Mutating a minibinder against a Gimesia protein

The target is a carboxypeptidase regulatory-like domain-containing protein from Gimesia.

Target sequence: MTDWYHRRFGNRLLSELCLLMTACCLSSCSSQEAGPTLVPVSGMVRVNGEPLPKVGISFRPDAEQGNTAPYQPGGAADDTGKYELIAAAKNGAPPGWYKVVVFPYTPPPGSGAPKVKLPTFDKKYSDPATTELRIEVKADAPPGAYDLELK

Starting 91-residue minibinder: GEDEEEYDKYYELGKIDVNELFPGLKDDKLRKEAHQKVLELFEKVPKKNLAKARKIVIEAAEQAKKELKNGSSEEAVNMFIGLLKIALQQL

Modelled complex:
């Protein structure tokens, strides 16, 4: 009864063929294609403890901390101040240390009226040379590890 | 009114081409993924708001390129998708 689920959506061929193809490609972890390893990253952005909505966020690999990843994750904070990172057009970011910069975002015309304040923040957070925000992306990070606290 | 020419209709329904928004983008896989993401986001937009959505796409791309200057094309695309997800949710 559940066998058709495996045939139908998990493996376009047969589940047994999928396992064989995995063995040919190296390991049996998953049938995922070899691509960038991305860790899901989401968090809250705050300024002086209050949510900072509608800002752009860029994670710059911190080469001084050994991060030479070729990807430059980015995202934006929603109306509640929550953000999610995108790298290579997919959710997440490669593991490693990043310098985090935050940019003011002017909503496009017609996007609707904001219901929350748009507080200002120190310009040092908008420059990779002056930002003090540092985040390590890793697979086992606890909740809140990616929250950004601006002053 | 509707026009006999189909291209106006498809233009509003997601004919936005990432190549036209990011003309220096060299990575074909990234371009394809970004284009698919834009189409997915457009399909969720109510028909009455498609003209607004198209404007938002163009402005988000311009803002992403502006914030990232010269545009590492990948960084600009990632920012653009992030901005789009939020801005189109409101429609």
């Amino acid at each position: 009864m559940t066998d058709w689920y495996h045939r139908r959506f998990g493996n376009r061929l047969l589940s047994e063929l999928c396992l064989l193809m995995t063995a040919c490609c190296l390991s049996s972890c998953s049938s995922q294609e070899a691509g960038p390893t991305l860790v899901p990253v989401s968090g809250m952005v705050r300024v002086n403890g209050e949510p900072l909505p509608k800002v752009g966020i860029s994670f710059r690999p911190d080469a001084e901390q050994g991060n030479t990843a070729p990807y430059q994750p980015g995202g934006a904070a929603d109306d509640t101040g929550k953000y999610e990172l995108i790298a290579a057009a997919k959710n997440g970011a490669p593991p490693g240390w990043y310098k985090v910069v935050v940019f003011p975002y002017t909503p496009p015309p017609g996007s609707g009226a904001p219901k929350v304040k748009l507080p200002t923040f120190d310009k040092k957070y908008s420059d990779p040379a002056t930002t003090e925000l540092r985040i390590e992306v890793k697979a086992d990070a606890p909740p809140g590890a990616y929250d950004l606290e601006l002053k | 009114g509707e026009d006999e020419e189909e291209y106006d209709k498809y233009y509003e329904l997601g004919k936005i081409d990432v190549n036209e928004l990011f003309p220096g983008l060299k990575d074909d896989k990234l371009r394809k993924e970004a284009h698919q993401k834009v189409l997915e986001l457009f399909e969720k937009v109510p028909k009455k708001n498609l003209a607004k959505a198209r404007k938002i796409v163009i402005e988000a791309a311009e803002q992403a390129k502006k914030e990232l200057k010269n545009g590492s094309s990948e960084e600009a695309v990632n920012m653009f998708i992030g901005l789009l997800k939020i801005a189109l949710q409101q429609l």

All structures and binding changes here are a computational model's predictions, not experimental observations.

Could you tell me whether E75R improves the binder's affinity for the target? No, predicted affinity drops sharply. The binder's E75, on helix 4, forms a salt bridge with target R60 and a hydrogen bond with target S58. Arginine probably turns that attraction into repulsion, and no reliable bound arrangement emerges.

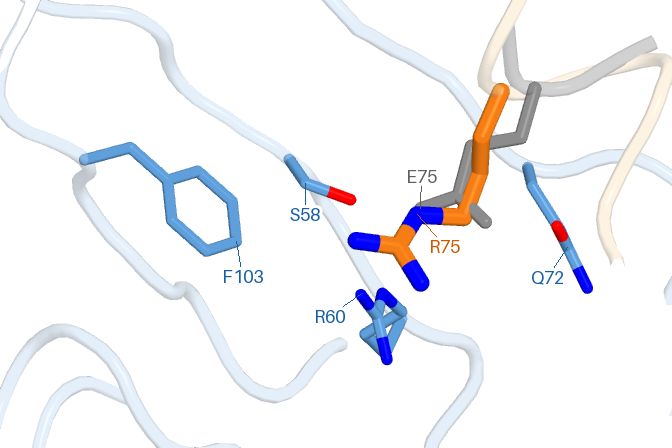
E75R overlaid on the earlier pose near target S58, R60 and Q72, with the old side chain gray, the new one orange and target residues blue. Only one of the repeated predictions is pictured each time, with dashes for its possible hydrogen bonds; the text goes by what most predictions agree on, which may be fewer bonds.

If we make K29R, do we lose affinity? No, predicted affinity is about the same. Lysine and arginine both leave a positive charge on binder helix 2 close to the target's positive K90, so little changes. We keep the starting design.

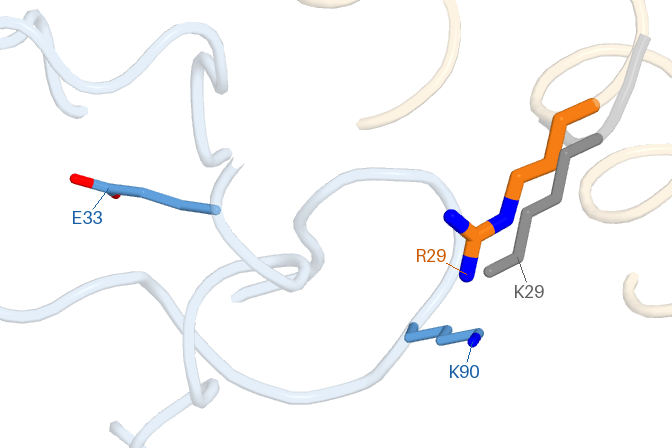
K29R with target E33 and K90.

How does N78V alter the interaction with the target? The predicted interaction is greatly diminished, with no dependable pose. From helix 4, the binder's N78 hydrogen-bonds to the backbone of target Q72, A88 and A89. Valine's side chain cannot make such bonds, which likely explains the loss.

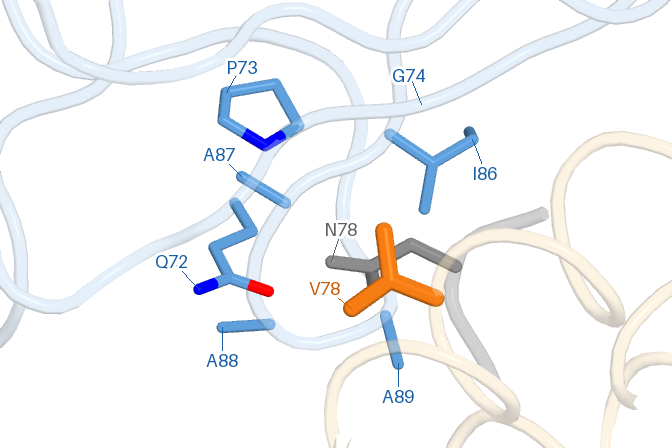
N78V overlaid on the earlier pose near target Q72 and I86 to A89.

If the G82Y design were built, would it beat the best design so far? Probably not; it is predicted to fall far short. The binder's G82, on helix 4, just grazes target G75, A76 and I86. That may look like space to fill, but the tyrosine design cannot be placed with confidence, suggesting that the ring has no room.

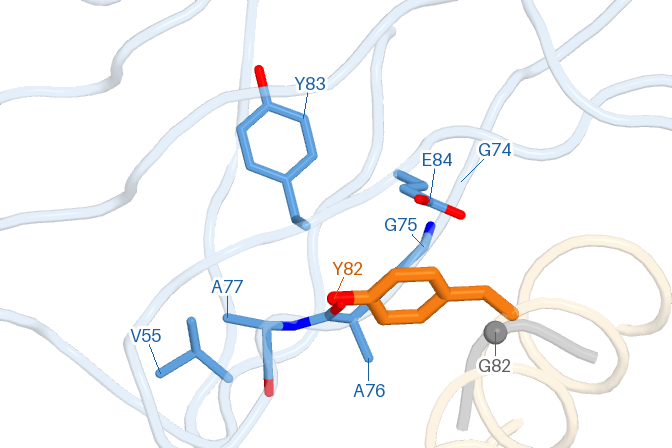
G82Y overlaid on the earlier pose near target G74 to A77.

How would you characterise the impact of I86Y on the bound state? The modelled bound state is destabilised. The binder's I86, further along helix 4, rests against target A76, A77 and D78. With tyrosine the pose becomes uncertain, perhaps because a long, flat ring fits this patch less well than a compact aliphatic group.

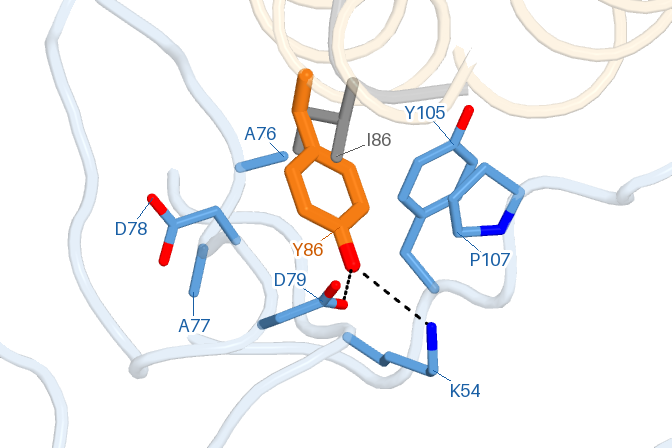
I86Y with target A76 to D79.

After M79N, does the binder attach better than before? No, it is predicted to attach less well. The binder's M79, on helix 4, lies across target G56, I57, S58 and F103. Shorter, polar asparagine probably cannot cover that surface as flexible, nonpolar methionine does, and no convincing pose is found.

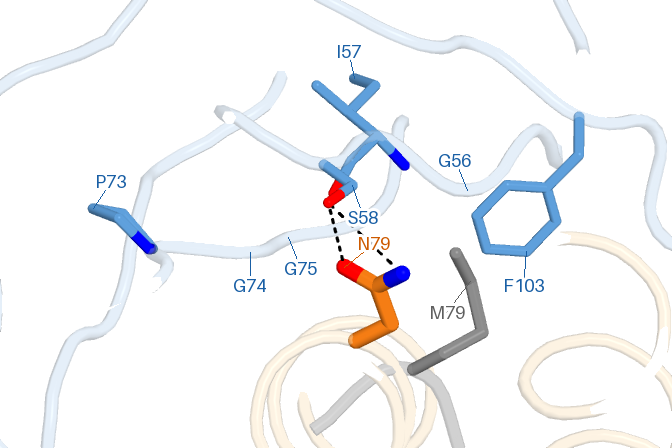
M79N with target G56, I57, S58 and F103.

Can you tell me whether N78D improves affinity? Yes, predicted affinity improves greatly. Aspartate loses asparagine's hydrogen bond to target Q72 but still bonds to the backbone of target A88 and A89 and touches target I86 and A87. A carboxylate is a good acceptor for backbone NH groups, so it may suit this loop better.

Elsewhere, binder M79 gains contact with target G74, and binder L83 with target F103. Binder S72 and E75 lose their hydrogen bonds to target Q72 and S58, and binder E74 leaves target Y71. We carry N78D forward as the best design so far.

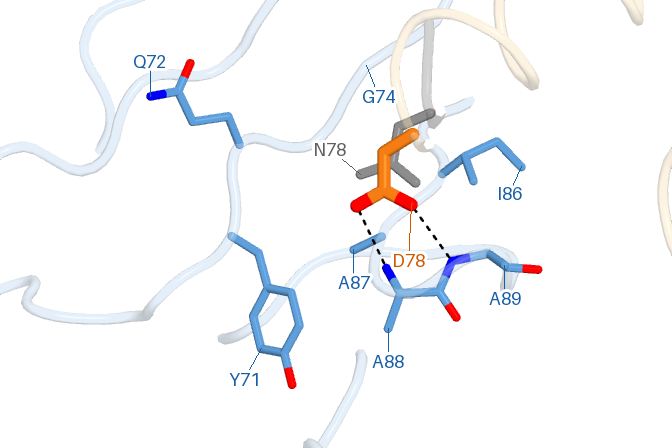
N78D with target Q72 and I86 to A89.

If we now make L83V, do we lose affinity? Yes, predicted affinity falls steeply. The binder's L83, on helix 4, touches both F103 and Y105 of the target, whereas valine reaches only Y105. Binder M79 shifts its contacts and binder Q63 gains a hydrogen bond to the backbone of target T106, but these apparently cannot replace the lost nonpolar contact.

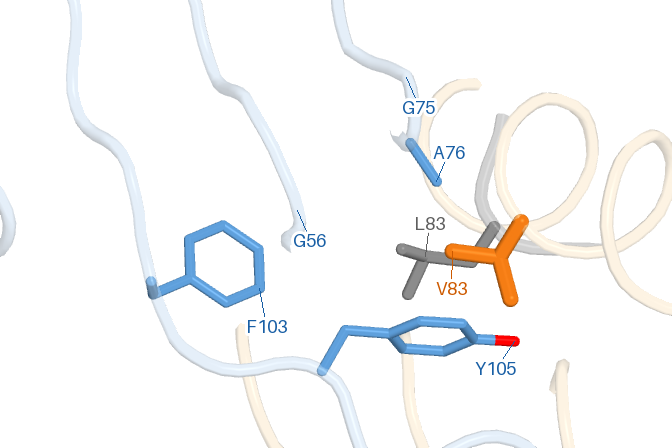
L83V with target F103 and Y105.

What does E67Y do to the interaction? The computed interaction is diminished. At this position on binder helix 3, glutamate and tyrosine both touch target F103, but in the tyrosine design binder L83 loses its hold on that ring. The mutation may disturb a useful neighbouring contact.

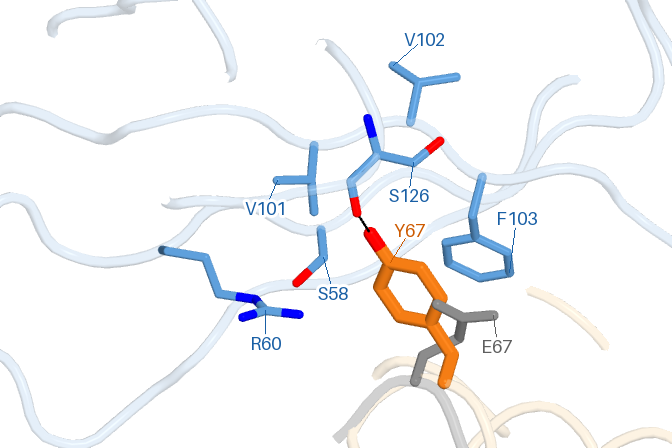
E67Y with target R60 and F103.

Would a G82N design outdo the best design so far? Probably not; it is expected to bind far less well, and its pose is unresolved. The binder's G82 sits lightly against target G74, G75, A76 and I86. Since asparagine fares as poorly as tyrosine, the helix seems to pass too close here for even a modest side chain.

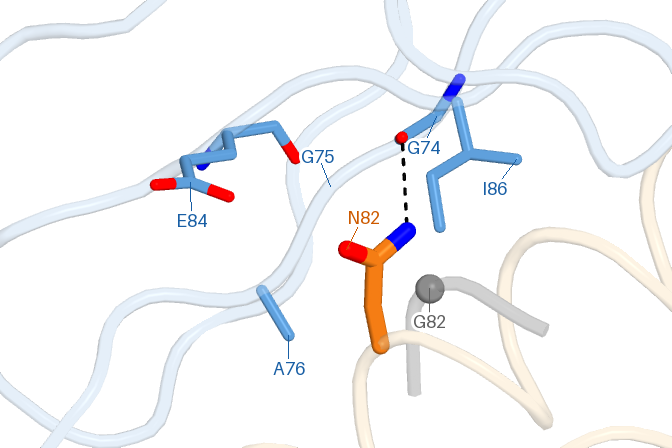
G82N with target G74, G75, A76 and I86.

How does K52W affect the bound state? The modelled bound state is strongly destabilised, leaving no trustworthy pose. The binder's K52, on helix 3, only brushes target G110, so lost contacts do not explain this. Tryptophan might crowd that target loop or unsettle the binder itself.

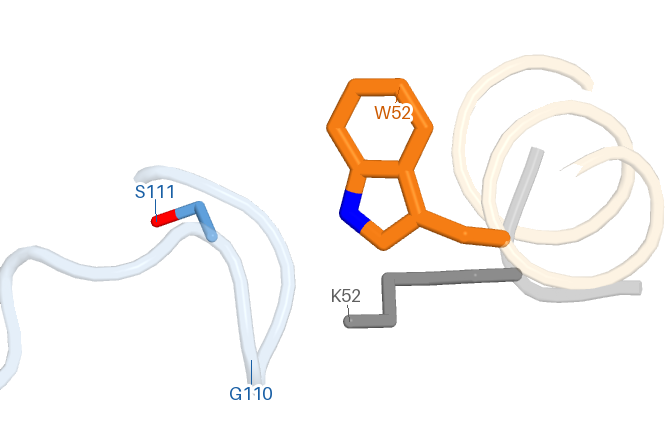
K52W overlaid on the earlier pose near target G110 and S111.

With L83F, does the binder hold the target better? No, it is predicted to hold less well. Phenylalanine keeps leucine's contact with target Y105 and adds target A76, but misses target F103. Both a smaller and a larger replacement lose F103, suggesting that leucine's shape matters more than nonpolar bulk alone.

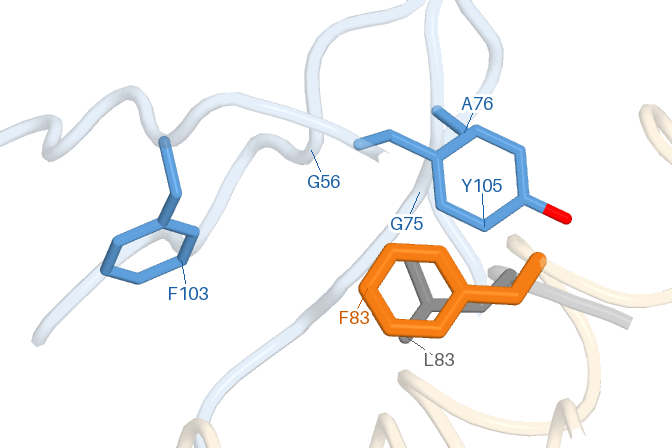
L83F with target A76, F103 and Y105.

Could you say whether L68F improves affinity? Yes, predicted affinity improves. The binder's L68, in the loop after helix 3, scarcely reaches target S58, R60 and Q72. Phenylalanine settles against R60 and Q72, whose flat side-chain ends can suit an aromatic ring. That likely outweighs a lost contact between binder L30 and target A89. The best design so far now carries N78D and L68F.

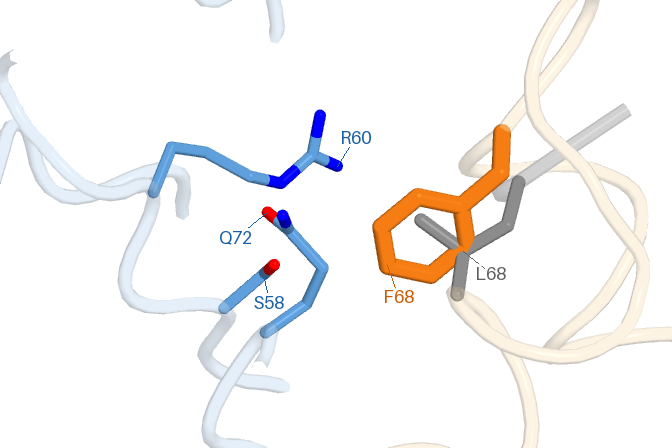
L68F with target S58, R60 and Q72.

If we make D78N in this design, do we lose affinity? Yes, predicted affinity falls. Restoring asparagine trades aspartate's bond to target A88 for bonds to the backbone of target Q72 and I86, keeping the one to A89. The pose shifts: binder E33 gains a salt bridge with target K90, while binder I56 leaves target P108, and binder Q63 and E67 lose contacts with target F103 and R60. Aspartate appears to seat the whole binder better, so we keep it.

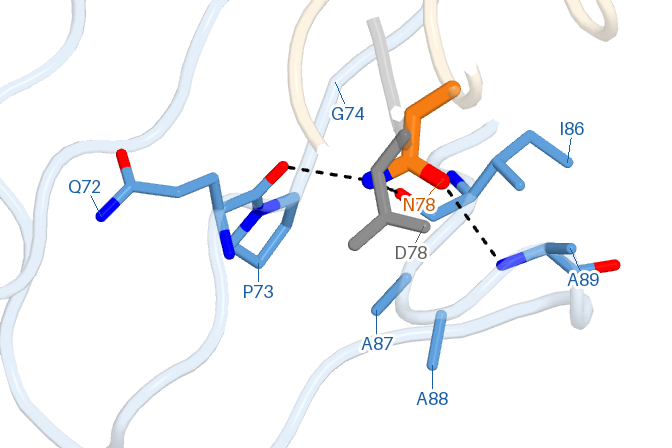
D78N with target Q72 and I86 to A89.

How does E59A change the interaction? It leaves the predicted interaction essentially unaltered. On binder helix 3, alanine touches target P108 as glutamate does, so the charge seems dispensable. New contacts elsewhere, including a salt bridge from binder E33 to target K90, bring no clear gain, and E59 stays.

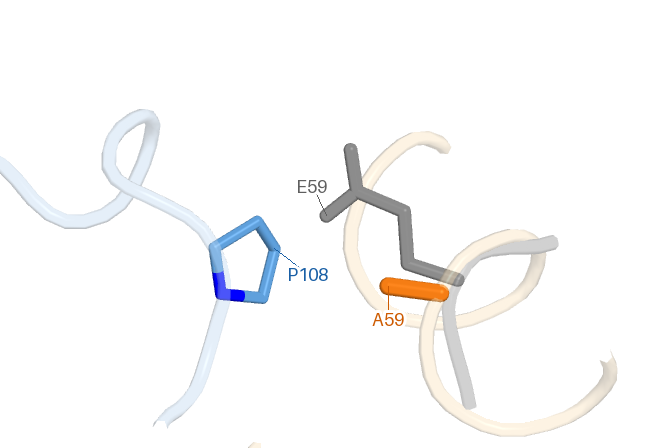
E59A with target P108.

Assuming an A60W design were built, would it beat the best design so far? Probably not; it is predicted to be far weaker, with no credible pose. The binder's A60, on helix 3, makes only glancing contact with target Y105. The gap there is presumably too narrow for tryptophan.

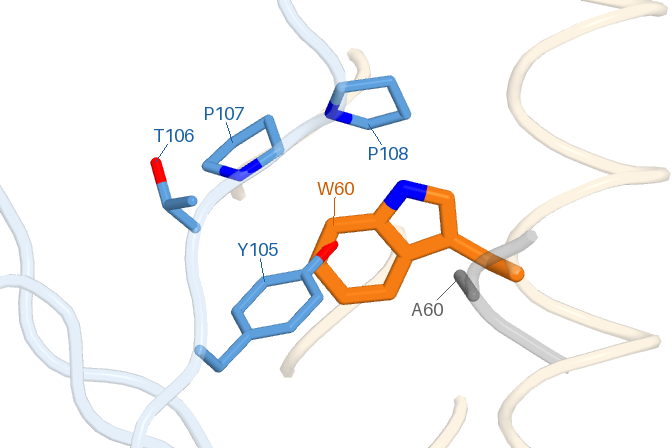
A60W overlaid on the earlier pose near target Y105 to P108.

The best design overall carries L68F and N78D. It is predicted to bind far better than the start, and its interface is modelled with confidence.

Final sequence: GEDEEEYDKYYELGKIDVNELFPGLKDDKLRKEAHQKVLELFEKVPKKNLAKARKIVIEAAEQAKKEFKNGSSEEAVDMFIGLLKIALQQL

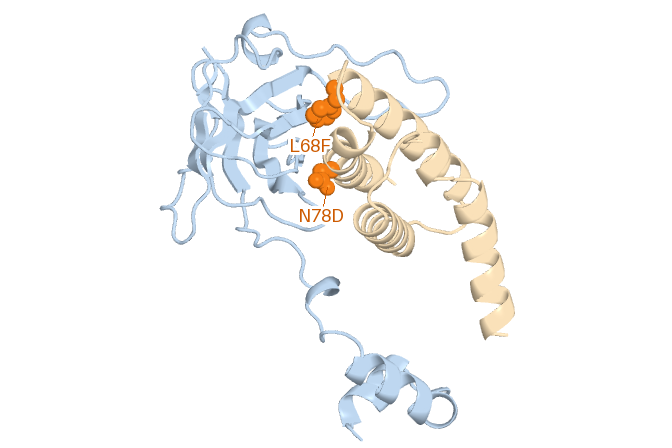
The final complex, with the target pale blue, the binder pale orange and the side chains that differ from the start as orange spheres.

The predictions favor a binder whose helix 4 carries the interface, supported by helix 3 and the loop between them. They favor aspartate at binder position 78 to bond with the backbone of target A88 and A89, methionine at 79 over the target strands around S58 and F103, and leucine at 83 to reach both target F103 and Y105. Among the residues compared, glycine suits binder position 82, isoleucine suits 86, and phenylalanine at 68 fits against target R60 and Q72.

The predictions disfavor arginine at binder position 75, near target R60, although glutamate's salt bridge there is absent from the final model. They also disfavor bulky aromatics at binder positions 52, 60 and 67, while tolerating arginine at 29 and alanine at 59. Light contact alone is a poor guide to spare room: a ring helps at binder position 68, but is predicted to be very costly at 52, 60 and 82.